# Interface mutations in a minibinder against a SelT/SelW/SelH family protein

The target was a SelT/SelW/SelH family protein from a Planctomycetota bacterium, and its sequence may represent one domain of that protein. The site combined a helical surface with neighboring loops and a strand.

Target sequence: MQTLTSKLESKRDRIASPGPGALQRDKPPVSIEYCVPGNYERIATALAEAIEASLGESPELVPSRDGVFEVSVHGRVVFSKRACSRFPDQEEIFYHLRQL

Starting binder sequence: QQQQQQELLAKLSKKERKKVMKEFREAFSFFMQIFRRIIRQAFKAGDKAAVEKALKKFRKLQAEFYEDFLEELKKLAKKKKD

The two are predicted to dock like this:
């Protein structure tokens, strides 16, 4: 809803108040959440290696369940297997990395 | 392992076979795209050791990929056993 026109955007407090320091700062810009059973771990590991070669920083690998394969950049999901009902093309991922 | 794969696939319903094969083909295609990218980057850099490392890793991961697929088929076939 829109209260930003009133007095202050007062409770974007999570933005305006950086909190106790550097909690957010240690996270890699890319994360890969992947289903551990099956082939997804091997795919996630290979993708992480390719991303590290491209960015110089390894993605966070997040083990998961239920057929999940999701890639996020700065906390924003850029690909979800659940949403697309398929694995990505590699360019769907690397396109977003070039925007960094 | 090819014969075992076919026997396990035969135990699945037609709908389940199509779904599991679709997922396998798409996952494998993506894996191959990633691998080609890694190899291409190493090759462009002129890094012969990196190319050999990537090929060795590819062979290992490919073998594990097929074994994991076979295990997934075993799980699906077991659920459908009456």
């Amino acid at each position: 809803m829109q209260t930003l026109t009133s007095k202050l955007e007062s409770k974007r407090d999570r933005i305006a108040s950086p909190g106790p320091g550097a909690l957010q700062r240690d996270k890699p810009p890319v994360s890969i959440e992947y289903c551990v059973p099956g082939n997804y771990e091997r795919i996630a590991t290979a993708l992480a290696e390719a991303i590290e070669a491209s960015l110089g920083e390894s993605p966070e690998l997040v083990p998961s369940r239920d057929g999940v394969f999701e890639v996020s950049v700065h906390g924003r999901v850029v690909f979800s297997k659940r949403a697309c009902s398929r694995f990505p093309d590699q360019e769907e991922i690397f396109y977003h990395l070039r925007q960094l | 392992q090819q014969q075992q794969q076919q026997e396990l696939l035969a135990k699945l319903s037609k709908k389940e076979r199509k779904k599991v094969m679709k997922e396998f083909r798409e996952a494998f295609s993506f894996f191959m795209q990633i691998f080609r990218r890694i190899i291409r980057q190493a090759f462009k850099a002129g890094d012969k050791a990196a190319v050999e490392k990537a090929l060795k890793k590819f062979r290992k991961l490919q073998a594990e990929f097929y074994e994991d697929f076979l295990e997934e088929l075993k799980k699906l076939a077991k659920k459908k056993k009456d």

The 82-residue binder faced the target with its second and third helices. Helix 2 ran along target residues that included Y40, I43, L47, F87 and Q90, while helix 3 lay near target R42 and E49. All structures were computed, and every gain, loss or tie below is a calculated estimate rather than a measurement. Mutations refer to the binder, and each mutant was compared with the parent sequence, the best design up to that point.

## 1. Q33L/R37Y

Q33L/R37Y underperformed the starting sequence in silico by a wide margin and was discarded. In helix 2, binder Q33 had hydrogen-bonded to target D89 and the Q90 backbone, while binder R37 had hydrogen-bonded to target Q90 and rested against F94. The mutant could not be placed reliably on the target. Losing these polar links is a plausible cause, but the two mutations could not be separated.

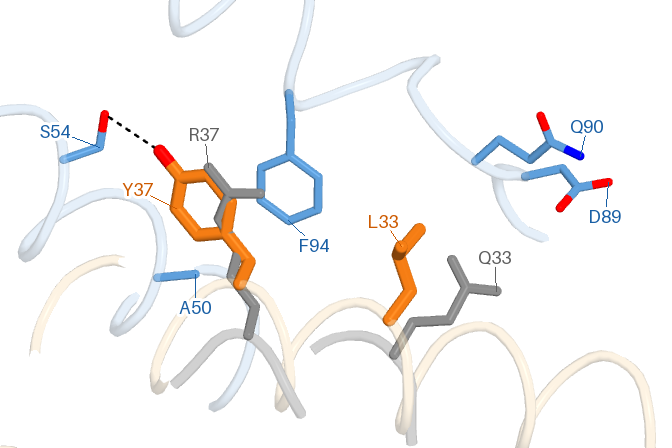
Q33L and R37Y near target D89, Q90 and F94, with old side chains in gray, new ones in orange and target residues in blue. Only one of the repeated predictions is pictured each time, with dashes for its possible hydrogen bonds; a bond that most other predictions lack is treated as absent in the text.

## 2. A27G/L61M

The A27G/L61M mutant outperformed in silico and became the parent sequence. Binder A27 in helix 2 had sat against target F87, whereas glycine only grazed F87 and I43. In helix 3, M61 made lighter contact with target R42 than leucine had, and binder D68 gained close contact with that arginine. Removing a methyl group may have let helix 2 settle differently, but the contacts did not clearly explain the gain.

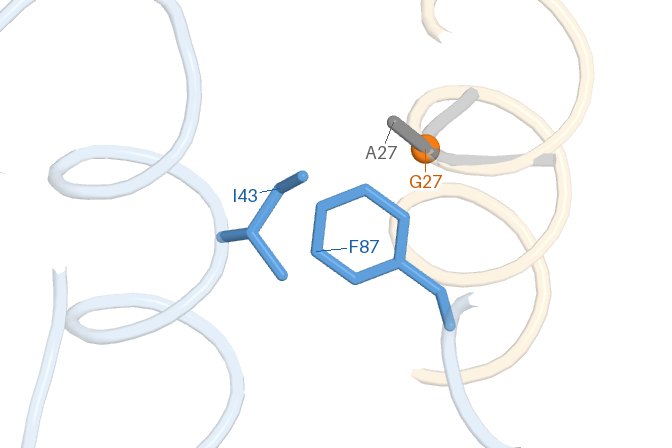
A27G beside target I43 and F87.

## 3. E23D/I34L

E23D/I34L outperformed the parent sequence in silico and replaced it. The shorter acid at binder position 23 kept the hydrogen bond to target Y40 and the salt bridge to K81, and now also lay against Y40. Farther along helix 2, L34 retained the contacts of isoleucine with target A46 and L47 and extended them to A50. Binder M61 and F65 gained contacts with target T45 and R42, respectively. Either conservative change could have improved the fit while preserving the local chemistry.

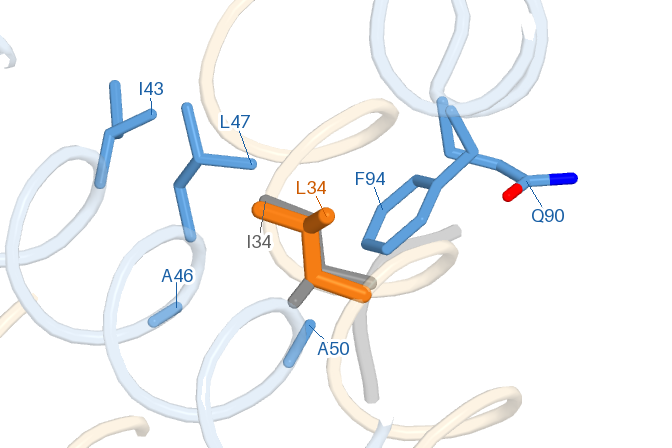
I34L with target I43, A46, L47, A50, Q90 and F94.

## 4. D23F/M61P

With D23F/M61P, the binder underperformed severely in silico, and the parent sequence was retained. No dependable binding arrangement emerged. Phenylalanine could not reproduce the salt bridge to target K81 or the hydrogen bond to Y40 made by binder D23. Proline, which lacks a backbone amide hydrogen, may have distorted helix 3 where M61 had touched target T45.

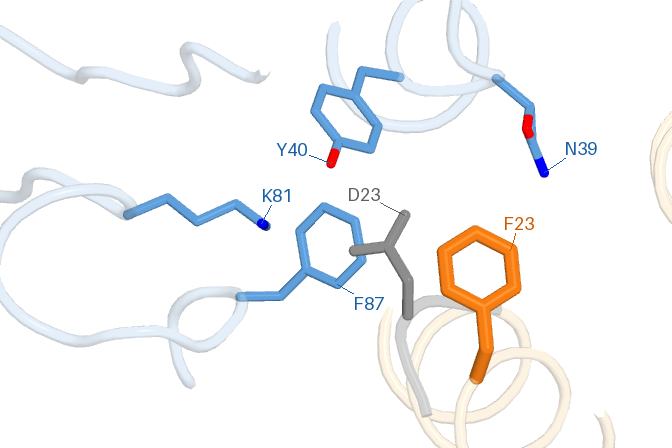
D23F near target N39, Y40, K81 and F87.

## 5. M61E/E72A

M61E/E72A, both in helix 3, outperformed in silico and was carried forward. Binder position 61 exchanged its contact with target T45 for a salt bridge to R42, joining the acidic binder residues E64 and D68 around that arginine. Binder E72 had only brushed target G38, and alanine made no lasting contact. Elsewhere, binder F31 met target R42 and the F65 backbone hydrogen-bonded to target N39, although L34 lost touch with target A50. The new charge pair offered a reasonable explanation, but it was not tested alone.

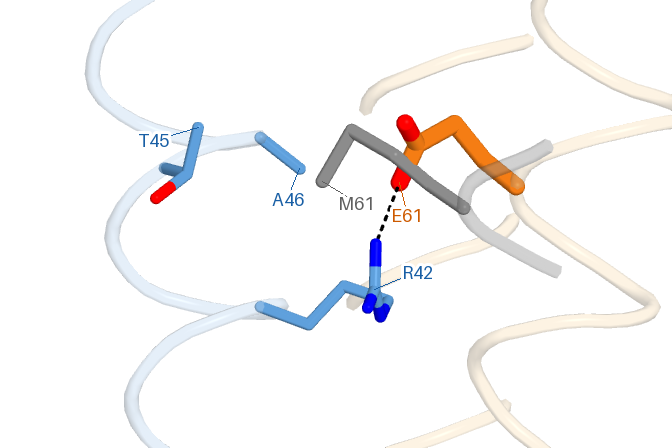
M61E with target R42, T45 and A46.

## 6. F30H/D68S

The F30H/D68S mutant underperformed heavily in silico and was not kept. Binder F30 in helix 2 had filled a largely hydrophobic patch formed by target I43, L47, F69 and the F87–Q90 stretch. The smaller, more polar histidine reached only I43 and F87. In helix 3, S68 hydrogen-bonded to target N39 but gave up the salt bridge to R42. The binder shifted, breaking the links from its K22 to the target S85 backbone and from its D23 side chain to target Y40 and K81. Both mutations probably removed useful anchors.

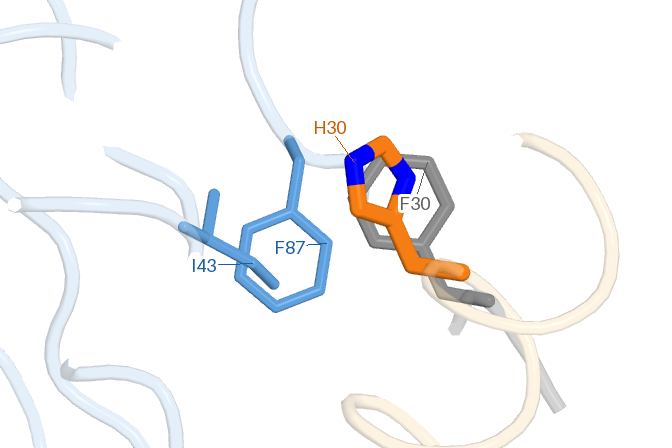
F30H near target I43 and F87, with the old binder overlaid on the new pose.

## 7. Q33L/E64I

Q33L/E64I underperformed in silico, leaving the parent sequence in place. Binder L33 still touched target Q90 but could not hydrogen-bond to its backbone. I64 in helix 3 likewise stayed against target R42 without the former salt bridge. Binder F30 also lost contact with target L47, D89 and Q90, while F31 gained target I43. Together with mutant 1, this suggested that a polar side chain suited position 33, although Q33L had a partner each time.

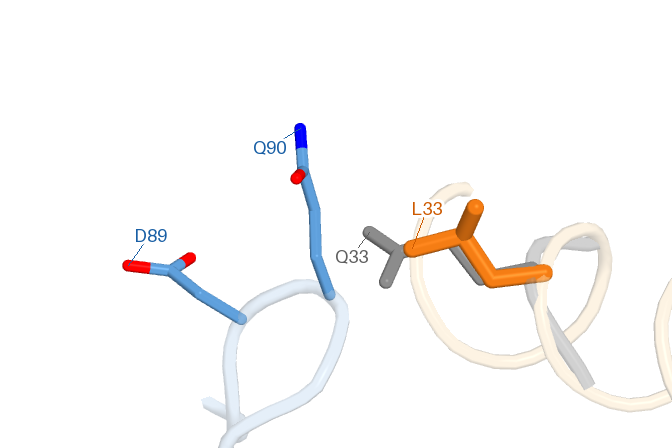
Q33L beside target D89 and Q90.

## 8. F24R/E26Q

The helix 2 pair F24R/E26Q underperformed the parent sequence in silico and was dropped. Binder F24 had been marginally in touch with target N39, and arginine found no stable partner. Q26 settled against target R86, where glutamate had only skimmed S85, R86 and F87. The backbone hydrogen bond to target N39 passed from binder F65 to D68. Both mutations made the binder more positive, which may have been unfavorable near target K81 and R86, but the contacts gave no clear cause.

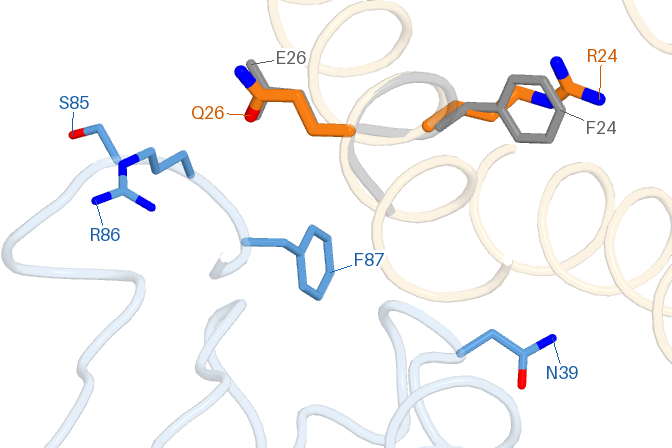
F24R and E26Q with target N39, S85, R86 and F87.

## 9. E64L/K80E

E64L/K80E performed about as well as the parent sequence in silico and was not adopted. Binder L64 lost the salt bridge to target R42 but remained against its side chain, while position 80, late in helix 3, stayed off the target. The salt bridge therefore seemed dispensable, perhaps because binder E61 and D68 already paired with R42. This pointed toward Q33L as the liability in mutant 7, though isoleucine and leucine need not behave alike at position 64.

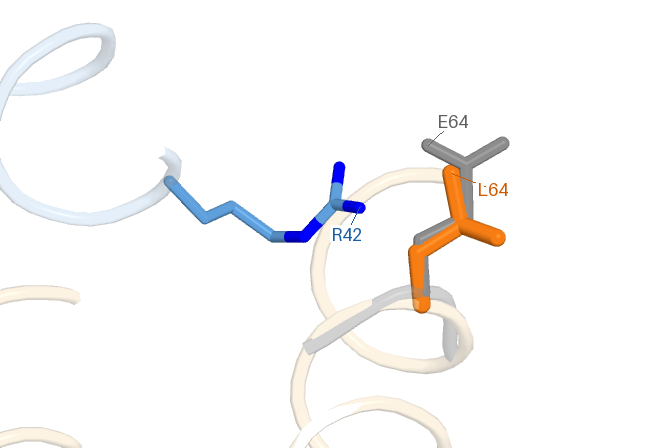
E64L beside target R42.

## 10. E26M/L34P

A large underperformance in silico followed E26M/L34P, and the mutant was rejected. Proline removed the contacts of binder L34 with target A46 and L47 and probably disturbed helix 2. M26 lay against target K81 instead of near S85–F87. The binder moved, forming new contacts with target P37, N39 and G67 but losing the links from its K22 to target S85 and from its D23 to target Y40 and K81.

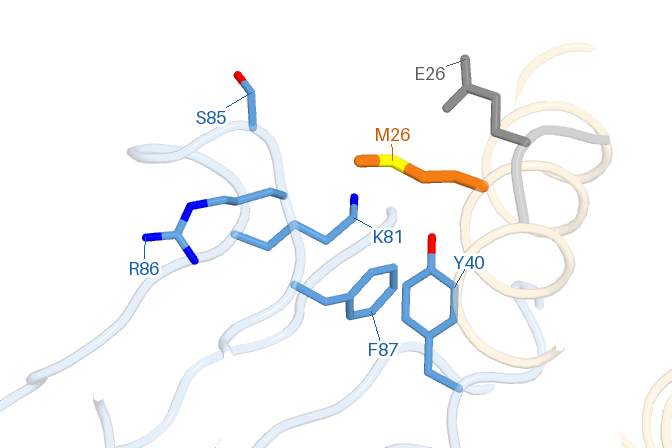
E26M with target Y40, K81, S85, R86 and F87, with the old binder overlaid on the new pose.

## 11. E64L/A72F

E64L/A72F outperformed in silico and became the new parent sequence. Binder L64 again kept contact with target R42 without a salt bridge. F72 reached the target loop at G38 and N39, which alanine had not engaged. Binder E26 gained target F87 and L34 regained target A50, whereas F30 lost target F87 and F65 lost target N39. Because E64L had been neutral in mutant 9, the gain was more likely due to the aromatic ring, which could lie against the exposed loop backbone at glycine.

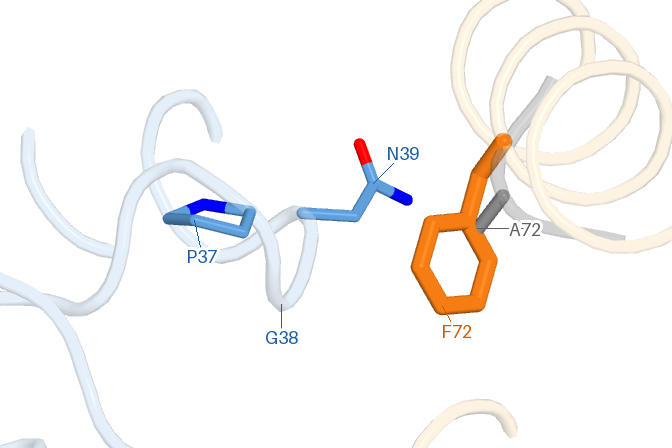
A72F near target P37, G38 and N39.

## 12. Q41L/D82Q

Q41L/D82Q matched the parent sequence in silico and was set aside. In helix 2, binder L41 reached target A53 and S54, which glutamine had not steadily touched. The binder's terminal residue 82 made no lasting contact in either form. The added hydrophobic contact may have been too peripheral to matter.

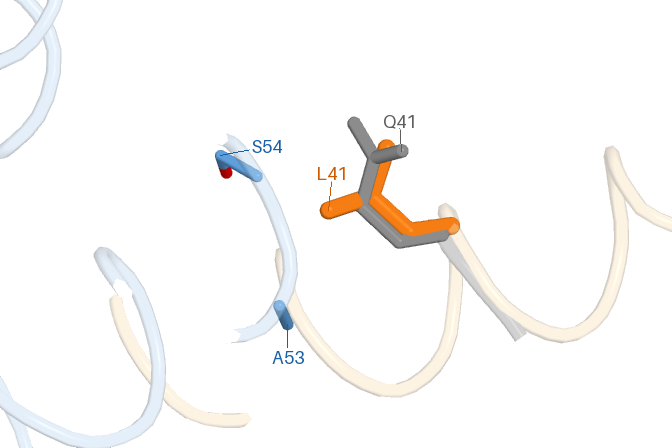
Q41L beside target A53 and S54.

## 13. R59Q/K80E

R59Q/K80E made no appreciable difference in silico, so the parent sequence stood. Neither helix 3 position engaged the target before or after mutation. The binder apparently tolerated a loss of positive charge away from the interface.

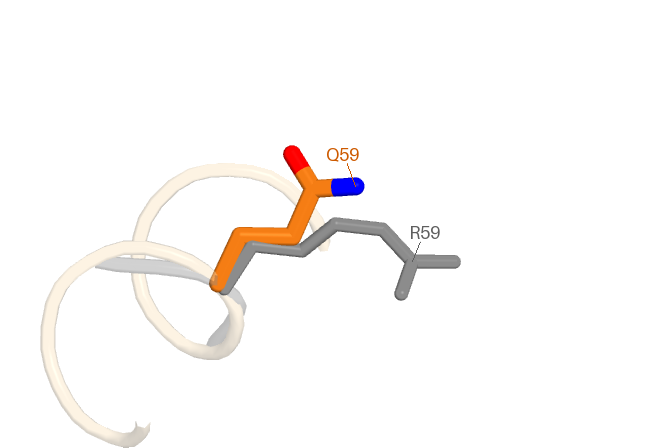
R59Q, with no target residue close enough to be drawn.

## 14. Q41L/A49E

The Q41L/A49E mutant was level with the parent sequence in silico and was not retained. Binder L41 again met target A53 and S54. Binder position 49 in helix 3 had no target partner as alanine or glutamate, so the new charge had no evident role in the interface.

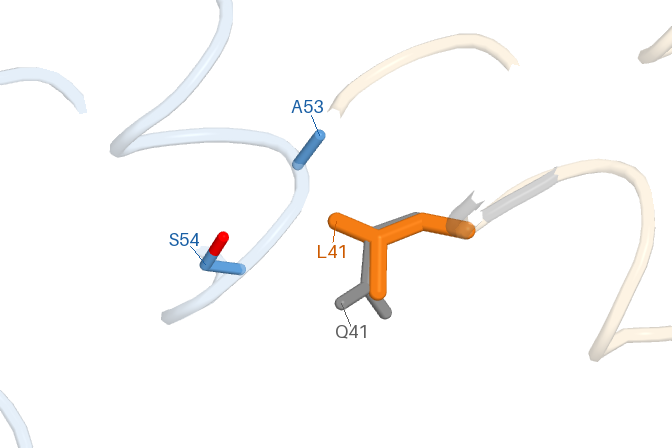
Q41L with target A53 and S54.

## 15. Q41L/F58Q

For Q41L/F58Q, performance in silico was essentially unchanged, and the parent sequence was kept. The contact of binder L41 with target A53 and S54 recurred. Binder position 58 in helix 3 stayed clear of the target, which may explain why exchanging its aromatic ring for an amide carried no evident cost.

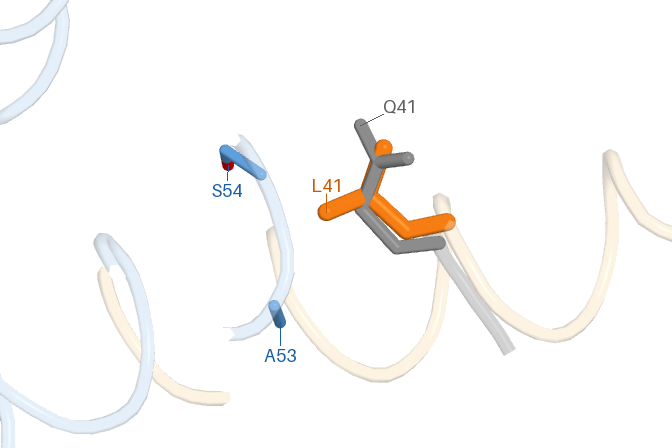
Q41L near target A53 and S54.

## 16. L34N/A45S

L34N/A45S underperformed sharply in silico and was discarded. Binder L34 had covered target A46, L47 and A50, but asparagine made no stable contact and the binder adopted a different pose. Binder position 45, also in helix 2, was off the target in both forms. L34N was thus the likelier cause, since an amide is poorly suited to a nonpolar surface. This agreed with the result for proline in mutant 10.

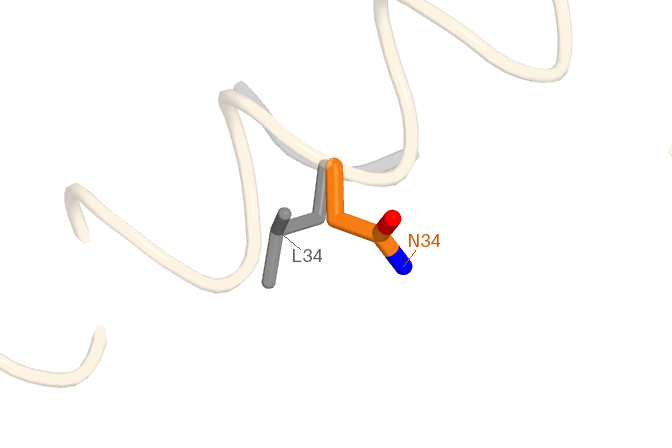
L34N, with the old binder overlaid on the new pose and no target residue close enough to be drawn.

## 17. Q4E/F58Q

Q4E/F58Q neither outperformed nor underperformed in silico and was not carried forward. Binder position 4 in helix 1 and position 58 in helix 3 had no steady target partners in either sequence, consistent with the neutral result.

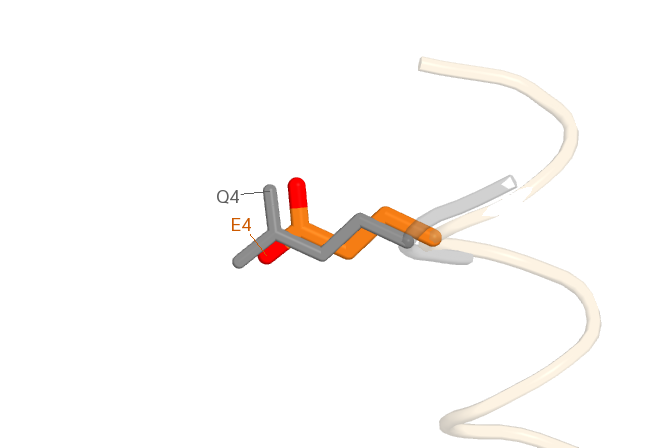
Q4E, with no target residue near enough to be drawn.

## 18. Q41L/L76E

Q41L/L76E was comparable to the parent sequence in silico and did not replace it. Binder L41 once more touched target A53 and S54, while position 76 in helix 3 remained off the interface. Binder F30 recovered target F87, and F65 regained target N39 as F72 lost it. These exchanges brought no net benefit, and Q41L had now been neutral with every partner tried.

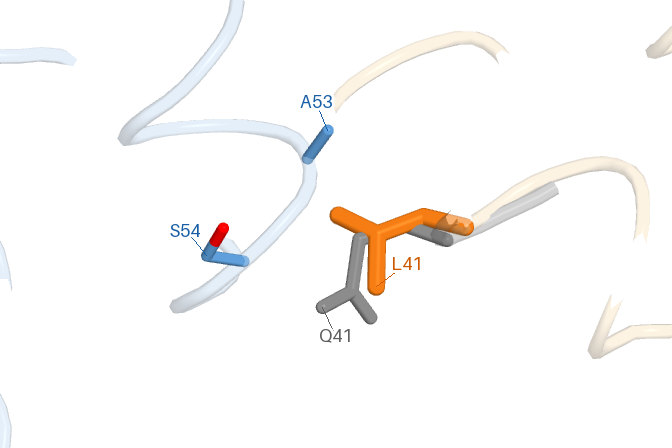
Q41L alongside target A53 and S54.

## Final design and target requirements

The best design was mutant 11, which differed from the start by E23D/A27G/I34L/L61E/E64L/E72F. It outperformed the starting sequence in silico by a large margin, and its interface was predicted with confidence.

Final binder sequence: QQQQQQELLAKLSKKERKKVMKDFREGFSFFMQLFRRIIRQAFKAGDKAAVEKALKKFRKEQALFYEDFLEFLKKLAKKKKD

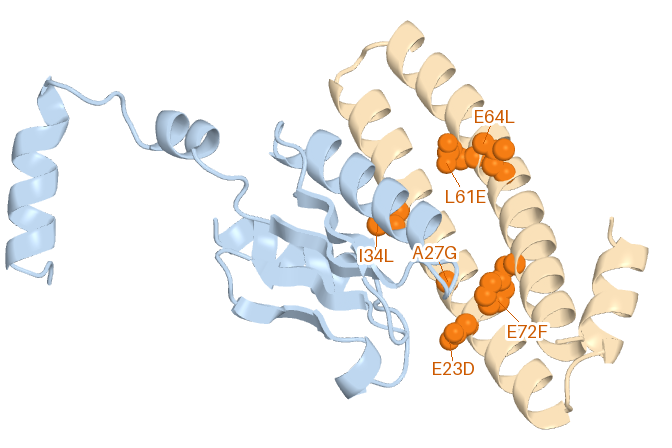
The final complex, with the target in pale blue, the binder in pale orange and side chains that differ from the start as orange spheres.

The predictions favored a hydrophobic center on binder helix 2, with phenylalanine at position 30 against target I43, L47, F69 and P88, and leucine at position 34 against target A46, L47 and A50. Binder F31, F35 and I38 extended this surface, and glycine was accommodated at position 27. Polar anchors flanked the center: a short acid at binder position 23 for target Y40 and K81, lysine at 22 for the target S85 backbone, and glutamine at 33 and arginine at 37 for the target D89–Q90 region.

On helix 3, the predictions favored acids at binder positions 61 and 68 for target R42, and an aromatic ring at 72 for target G38 and N39. Position 64 accepted glutamate or leucine, and binder K57 paired with target E49. Because mutations came in pairs, these individual preferences remained inferences.

The predictions disfavored mutants with proline in the contacting helices, polar residues at binder positions 30 or 34, hydrophobic replacements at 23 or 33, or added positive charge around 24 and 26. Leucine at position 41 and changes confined to positions away from the target offered no predicted gain.